# Reading a nanobody interface, one variant at a time

## The target and its site

Our target today is a bacterial protein containing a DUF1330 domain, a family whose name simply marks its function as unknown. The sequence may be one domain of a longer protein. Here it is: MPAYVVGQVVVHDSEAYDEYRKRATATVEKFGGRFLARGGRVINLEGEEPATCNVILEFDSLETIEQWFSSPEYQDAKAYRDNVSVGNFMALEGL

The binder is a nanobody, a single antibody domain that reaches its target mainly through three loops, CDR1, CDR2 and CDR3. Its residues are numbered sequentially along the chain. This is the starting design: QVQLQESGGGLVQAGGSLRLSCVASGRTSNLAAMVWFRQAPGKERKFVAAIENGNTHYAESVKGRFTISRDNAKNTVHLQMNSLKPEDTAVYYCHSVSSRTLTQYWGKGTQVTVSS

Predicted complex (target, then binder):
């Protein structure tokens, strides 16, 4: 079953965050993931206005997501977003 | 439900110093980072400095000259600005984000003017 990462991020320093994006993209590809959405236009359909940069990733499984997220490669990349953004990330099992 | 209020702006000569303060009030328990932005006339708002859980980050243009600090007991963040340059002239805004909801809060800004 595929699995998804959903991220919502408020970016403080966009120049520093771009370094994270470049490095993180390489790690996603290494673990067989792909981006379904990344910082695209948002239309608020109902409820409070979304004000975040949003990302959706697809991986083969929740186990792959856990391996990716805990990997030395991703953790090295993630350090580049420390203190330059605030966000929430979750992994969802797909159908 | 969070209000941010800046103070400490003013006119200063190049090479001088100013200390900005930002007081947070309301439902502040979930504020993650406290951040300073600035906006020069006709320019986009740009990141200056952030503090989160005692960790600091600075824009390259202010490293070594500006210091951000936080007094959690008073819900106050400070920006010590030393060695000021005319290029530092801007409205400085206090900003924070709720870690629970990612709601963004902005102060009204305080003017800093650095004369040559």
């Amino acid at each position: 079953m595929p699995a998804y990462v959903v991220g919502q991020v408020v970016v403080h320093d966009s120049e520093a965050y771009d370094e994270y994006r470049k490095r993180a993209t390489a790690t996603v590809e290494k673990f067989g993931g792909r981006f379904l959405a990344r910082g695209g236009r948002v239309i608020n359909l109902e409820g409070e206005e979304p004000a975040t940069c949003n990302v959706i990733l697809e991986f083969d499984s929740l186990e792959t997501i856990e391996q990716w997220f805990s990997s030395p490669e991703y953790q090295d990349a993630k350090a580049y977003r420390d203190n330059v953004s605030v966000g929430n990330f979750m992994a969802l099992e797909g159908l | 439900q969070v209000q941010l209020q800046e103070s400490g702006g003013g006119l200063v000569q190049a090479g001088g110093s100013l200390r900005l303060s930002c007081v947070a009030s309301g439902r502040t328990s979930n504020l993650a980072a406290m951040v300073w932005f600035r906006q020069a006339p006709g320019k986009e708002r740009k990141f200056v400095a952030a503090i989160e859980n005692g960790n600091t980050h600075y824009a390259e243009s202010v490293k070594g000259r500006f210091t951000i600090s936080r007094d959690n007991a008073k819900n106050t963040v400070h920006l010590q600005m030393n060695s000021l340059k005319p290029e530092d002239t801007a409205v400085y805004y206090c900003h924070s984000v709720s870690s629970r909801t990612l709601t963004q809060y902005w102060g009204k800004g305080t003017q800093v003017t650095v004369s040559s």

The site on the target mixes greasy and polar ground. Val10 and Val86 sit on strands, with Gln8 nearby. His12 and Asp13 form one loop, Pro50 to Thr52 a second, and Asn83 and Val84 a third, which runs into the strand from Ser85 to Asn88.

In the starting model, the binder's CDR1 and framework residues gather at His12, CDR2 reaches Asp13 and Asn83, and CDR3 covers the valines. Keep in mind that nothing here is measured: the structures are modelled, and each effect on binding is a computed judgment, drawn from how a structure prediction model scored the interface.

Every substitution is in the binder, and each variant is built on the current lead. Try to guess each result before I give it.

## CDR3 and the CDR1 floor

We begin in CDR3 with S99W and L102P. Ser99 only grazes the target's Asn88, while Leu102 rests against Gln8, Thr52 and Val86. The pair ranks worse in the predictions, so the starting design remains the current lead. Trp99 now makes a backbone hydrogen bond to Asn88, but Pro102 gives up Thr52 and Val86 for Val10 and Ala51. Losing leucine's greasy contact with Val86 may be part of the cost.

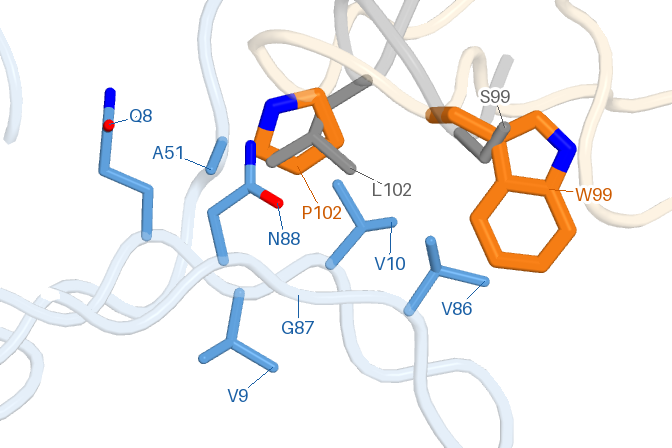
The L102P and S99W substitutions in orange, with the old side chains in gray and the target's Gln8, Val9, Val10, Ala51, Val86, Gly87 and Asn88 in blue. These views use one predicted model apiece and draw its polar contacts as dashes; the text counts only contacts that most of the models share.

Next come A33Y in CDR1 and N55H in CDR2. Ala33 sits against the target's His12, and Asn55 against its Asn83. This variant also ranks worse, and the lead stands. Tyr33 keeps His12 and adds Val86, yet His55 has little left of Asn83. The bulk of tyrosine may fit poorly where alanine sat, though the contacts alone don't prove it.

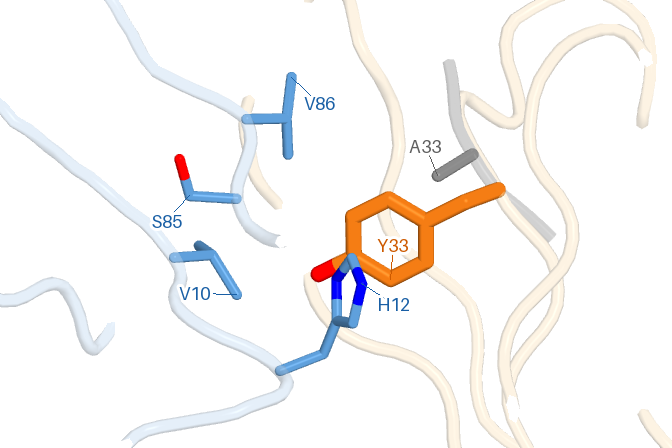
The A33Y substitution near the target's Val10, His12, Ser85 and Val86.

Now V35Q, in CDR1, with Q104V, in CDR3. Val35 lies against the target's His12. Gln104 touches Val10, and its side chain hydrogen bonds to the backbone of Ala51. The variant ranks far worse, and the lead is unchanged. The model no longer places the binder with confidence, so there are no new contacts to read. One plausible factor is that valine cannot replace glutamine's side-chain hydrogen bond.

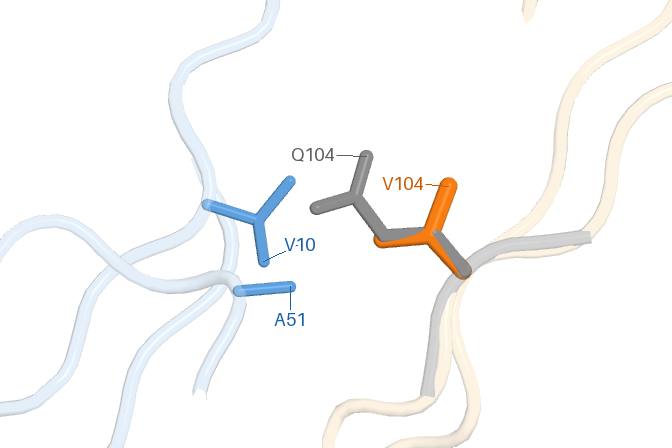
The Q104V substitution, with the variant laid onto the earlier design's pose, near the target's Val10 and Ala51.

## The valine strands

E52D and V97K come next. Glu52, in CDR2, makes only slight contact with the target's Asn83 and Ser85. Val97, in CDR3, sits squarely on Val10 and Val86. Far worse is the ranking here, and the lead holds. Again the predicted pose is too uncertain to interpret. Lysine's positive charge is probably unwelcome between two valines, but E52D came along too, so the blame can't be assigned.

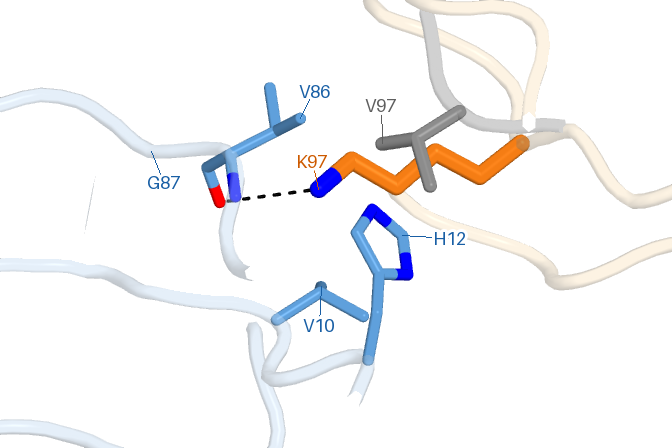
The V97K substitution near the target's Val10, His12, Val86 and Gly87.

With S99H and Q104L we return to two CDR3 positions. Ser99 grazes the target's Asn88; Gln104 contacts Val10 and hydrogen bonds to the backbone of Ala51. The result ranks worse, leaving the lead in place. His99 adds a faint touch on Val86. Leu104 still covers Val10 and Ala51, but it cannot make the hydrogen bond, which is a likely part of the loss.

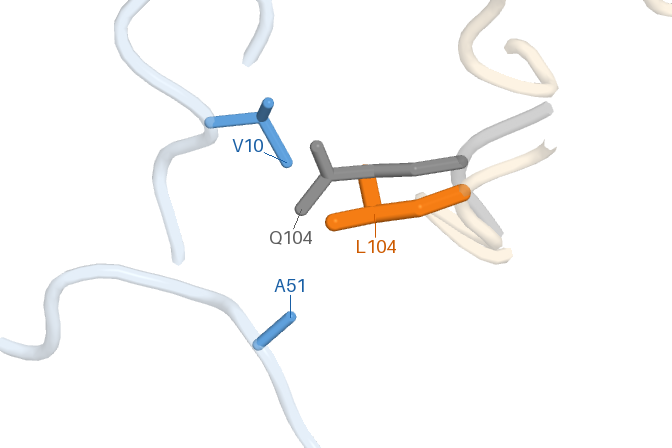
The Q104L substitution near the target's Val10 and Ala51.

H95G and S99E are also in CDR3. His95 lightly touches the target's Val10 and His12, and Ser99 does the same to Asn88. This one ranks level with the lead, which is therefore kept. Gly95 has no lasting contact, and Glu99 still only brushes Asn88. Elsewhere, Ala50 meets His12 as Ala33 leaves it, and Arg100 gains a backbone hydrogen bond to Asn88. These small exchanges seem to cancel out.

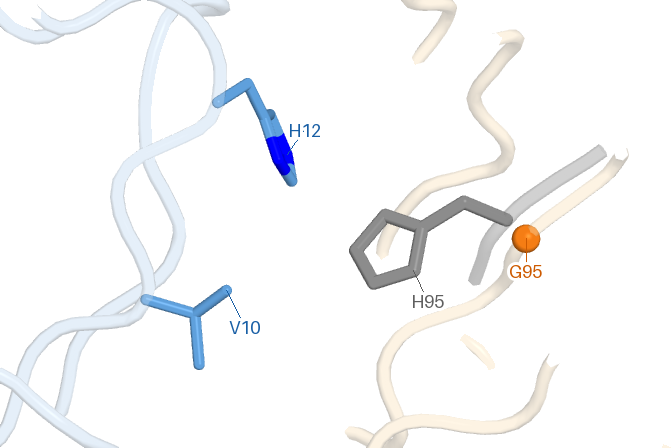
The H95G substitution near the target's Val10 and His12.

Staying in CDR3, we take H95S with V97L. His95 has its light contact with the target's Val10 and His12; Val97 fills the space at Val10 and Val86. The variant ranks worse and isn't carried forward. Leu97 holds on to both valines, but Gln104 loses Val10 and its hydrogen bond to Ala51, and Ala33 loses His12. The larger leucine may be disturbing its surroundings, although H95S could contribute.

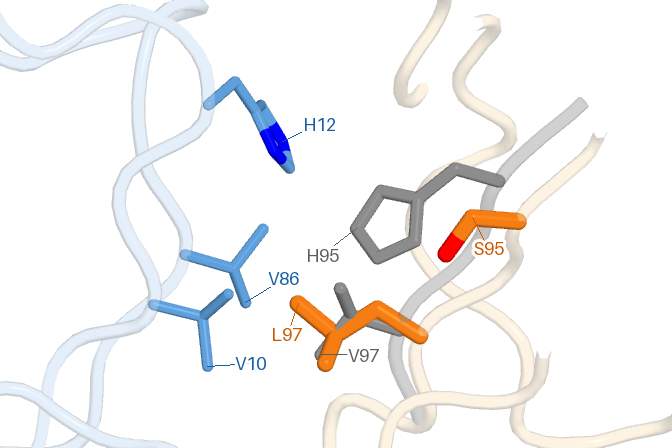
The V97L and H95S substitutions near the target's Val10, His12 and Val86.

## The His12 and Asn83 edge

Here are V35I and E52R. Val35 rests on the target's His12, and Glu52 is in slight contact with Asn83 and Ser85. Together they rank worse, and the lead stays put. Ile35 keeps His12, and Arg52 gains hydrogen bonds to the backbone of Asp82 and Ser85. Meanwhile Ala33 loses His12, Leu102 loses Thr52, and Gln104 loses its hydrogen bond to Ala51. Those losses may outweigh the gain.

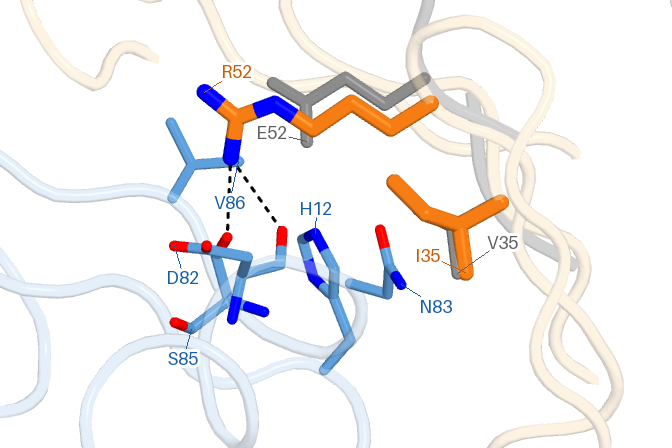
The E52R and V35I substitutions near the target's His12, Asp82, Asn83, Ser85 and Val86.

A50I, in CDR2, pairs with S99G, in CDR3. Ala50 just reaches the target's Asn83, and Ser99 just reaches Asn88. In the computed ranking this variant is worse, so the lead remains. Ile50 does what one might hope, touching both His12 and Asn83, while Gly99 changes little and Ala33 drops off His12. More greasy contact did not help; isoleucine's size may be a poor match for this spot.

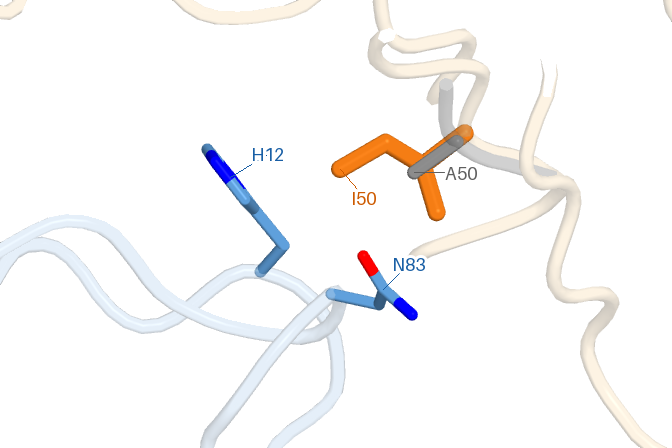
The A50I substitution near the target's His12 and Asn83.

## The Asp13 corner and the Val86 strand

Consider H57N and L102F. His57, in CDR2, hydrogen bonds to the target's Asp13 and also contacts Asn83 and Val84. Leu102, in CDR3, covers Gln8, Thr52 and Val86. The variant ranks far worse, and we keep the lead. With no trustworthy pose, the contacts can't tell us why. Asparagine is smaller than histidine and phenylalanine bulkier than leucine, so either fit could have suffered.

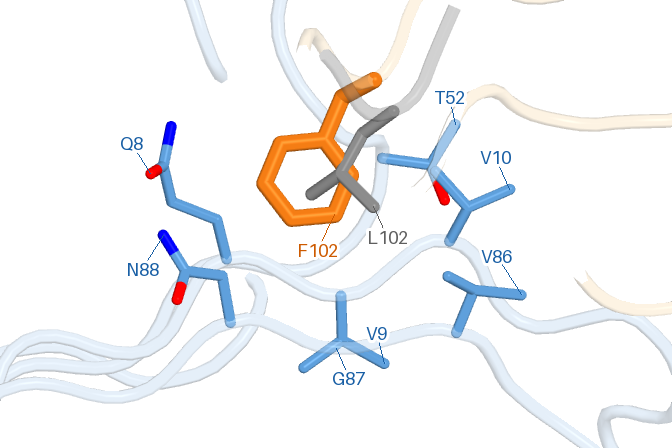
The L102F substitution near the target's Gln8, Val9, Val10, Thr52, Val86, Gly87 and Asn88.

H57Y and L102T revisit the same pair: His57 with its hydrogen bond to the target's Asp13, and Leu102 over Gln8, Thr52 and Val86. Once more the ranking is far worse and the lead survives. The binder's position is again unresolved. Threonine is smaller and more polar than leucine, which may suit Val86 less well, but the two changes can't be separated.

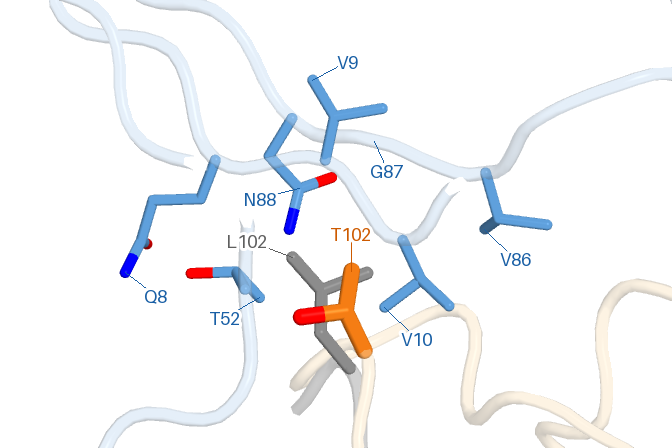
The L102T substitution, with the variant laid onto the earlier design's pose, near the target's Gln8, Val9, Val10, Thr52, Val86, Gly87 and Asn88.

N55G and S99A both trim a side chain. Asn55 contacts the target's Asn83, and Ser99 slightly touches Asn88. This variant ranks far better and becomes the current lead. Gly55 keeps a faint touch on Asn83, and Ala99 adds one on Val86. Nearby, Ala50 settles on His12 while Ala33 leaves it, and Glu52 now hydrogen bonds to His12 and contacts Asn83. Smaller side chains may let CDR2 sit better, but we can't say which substitution matters more.

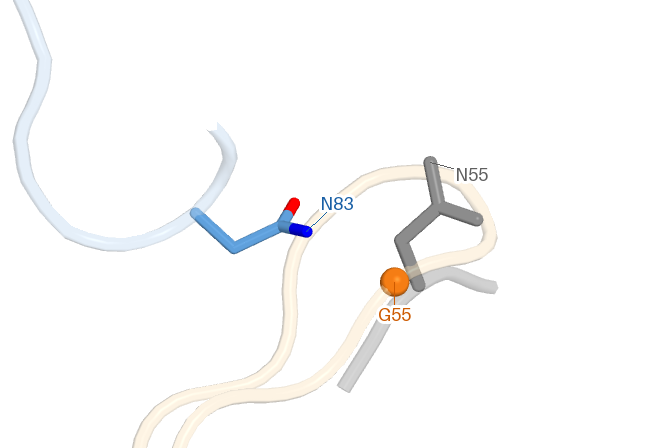
The N55G substitution near the target's Asn83.

From this new lead, T56S alters CDR2 and V97A alters CDR3. Thr56 lightly touches the target's Asn83, and Val97 contacts Val10 and Val86. The outcome ranks far worse, so the lead is retained. Ser56 has no steady contact, and Ala97 keeps Val10 but not Val86. The contacts of Ala50 and the hydrogen bond of Glu52 at His12 vanish too. Alanine is probably too small to fill valine's place.

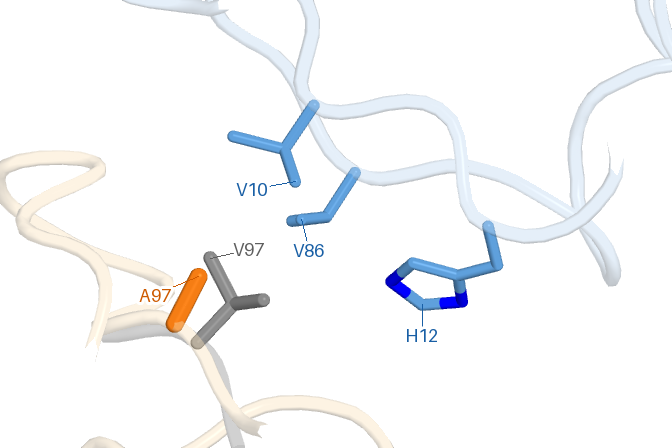
The V97A substitution near the target's Val10, His12 and Val86.

A50F and T56D are both in CDR2. Ala50 now sits on the target's His12, and Thr56 has its light touch on Asn83. Predicted binding ranks far worse, and the lead is untouched. No dependable pose emerges. Phenylalanine is much larger than alanine and may not fit beside His12, while the negative charge of Asp56 is a second possible cause.

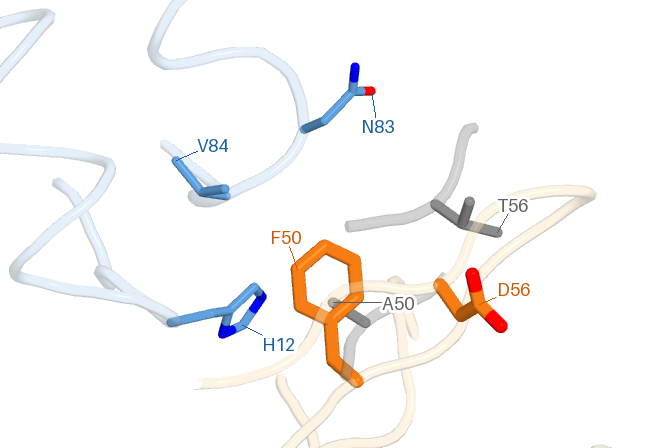
The A50F and T56D substitutions near the target's His12, Asn83 and Val84.

In CDR3, T101S joins L102V. Thr101 brushes the target's Pro50; Leu102 contacts Gln8, Pro50, Thr52, Val86 and Gly87. The variant ranks worse, and the lead continues. Val102 loses Pro50, Thr52 and Val86 but picks up Val9, Val10, Ala51 and Asn88. Ser101 shifts to a faint touch on Glu48, and the hydrogen bond of Gln104 moves from the backbone of Ala51 to that of Pro50. The contact list alone doesn't explain the drop.

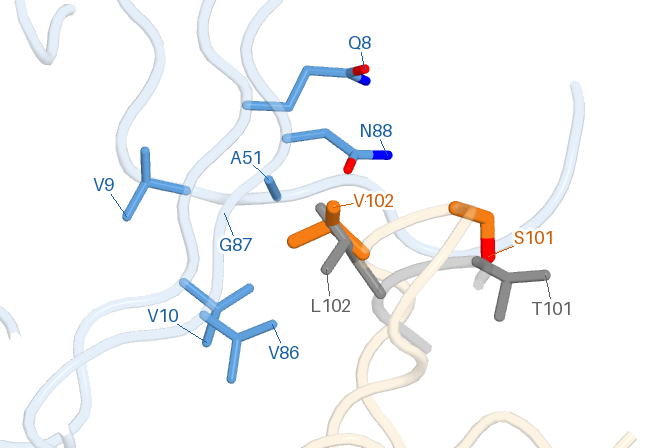
The L102V and T101S substitutions near the target's Gln8, Val9, Val10, Ala51, Val86, Gly87 and Asn88.

## The CDR2 row

E52Q and Y58V are next. Glu52 hydrogen bonds to the target's His12 and contacts Asn83, and Tyr58 just touches Asp13. This variant ranks better and takes over as the current lead. Gln52 keeps both contacts and adds a hydrogen bond to the backbone of Ser85; Val58 has no steady contact. A neutral, polar glutamine seems to suit this edge, though Y58V may also play a part.

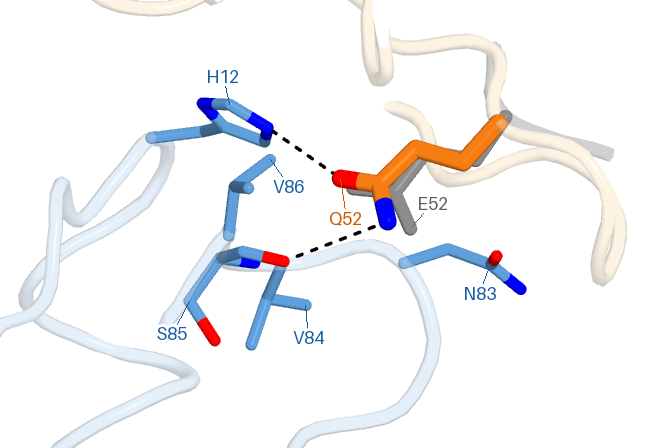
The E52Q substitution near the target's His12, Asn83, Val84, Ser85 and Val86.

Q52D tests that position again, alongside T103Y in CDR3. Gln52 has its hydrogen bonds to the target's His12 and the backbone of Ser85, plus contact with Asn83; Thr103 touches nothing steadily. The pair ranks worse, and the lead stays. Asp52 hydrogen bonds to Asn83 but loses His12 and Ser85, perhaps because it is shorter. Tyr103 gains a hydrogen bond and contact with Glu48, evidently not enough to compensate.

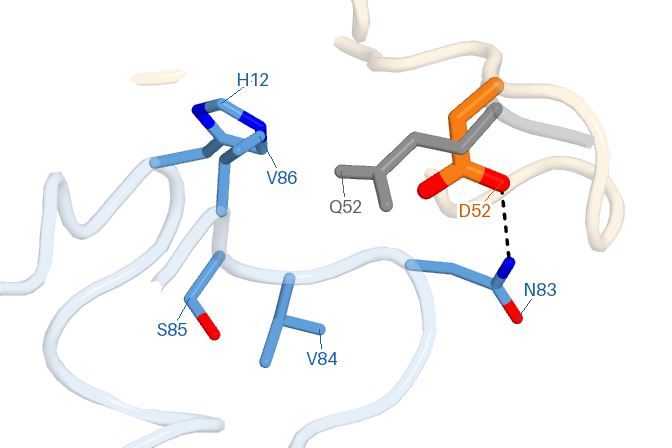
The Q52D substitution near the target's His12, Asn83, Val84, Ser85 and Val86.

A50N comes with T103S. Ala50 rests on the target's His12, and Thr103 has no steady contact. The variant ranks far worse and is not adopted. Yet Asn50 keeps His12 and hydrogen bonds to the backbone of Asn83, Ser103 hydrogen bonds to Glu48, and Gln52 adds one to the backbone of Asp82. Against that, His57 loses Asn83, Leu102 loses Thr52, and Gln104 loses its hydrogen bond to Ala51. The added polar contacts may come at the expense of better ones.

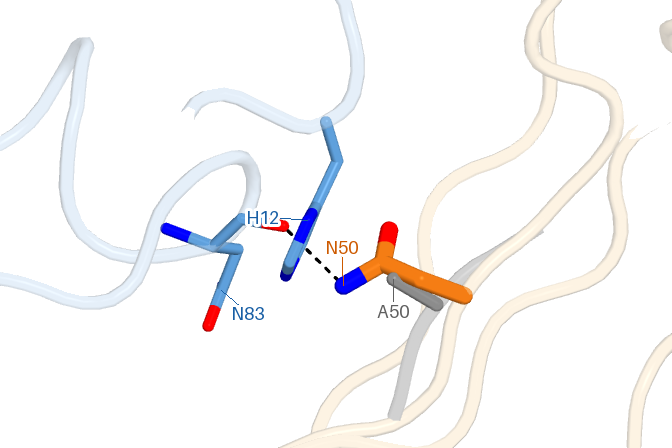
The A50N substitution near the target's His12 and Asn83.

The overall best is therefore the lead carrying N55G, S99A, E52Q and Y58V, which ranks far better than the starting design in the predictions: QVQLQESGGGLVQAGGSLRLSCVASGRTSNLAAMVWFRQAPGKERKFVAAIQNGGTHVAESVKGRFTISRDNAKNTVHLQMNSLKPEDTAVYYCHSVSARTLTQYWGKGTQVTVSS

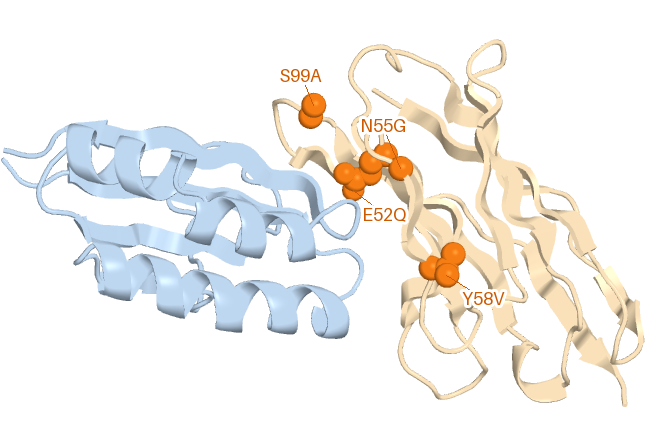
The whole final complex, with the target in pale blue, the binder in pale orange, and the side chains that differ from the start shown as orange spheres.

## What this target wants from a binder

The predictions favor a greasy center in CDR3. Val97 meets the target's Val10 and Val86, and lysine, leucine and alanine all appear in losing variants. Leu102 spans Gln8, Thr52 and Val86, and none of proline, phenylalanine, threonine or valine comes out ahead. Beside them, Gln104 should keep its side-chain hydrogen bond to the backbone of Ala51, which valine and leucine cannot make.

At His12, they favor modest nonpolar residues: Val35 and a small Ala50. Isoleucine, phenylalanine and asparagine at position 50 all accompany losses. Along the edge, a neutral, polar Gln52 reaches His12, Asn83 and Ser85, whereas aspartate and arginine fare worse. His57 is best left facing Asp13, and small residues at 55 and 99 look favorable.

What should you avoid? Charge between the valines, bulk at position 50, and trading central contacts for extra hydrogen bonds at the rim. Hold these lessons loosely, because every variant changed two residues at once, and no single substitution was tested alone.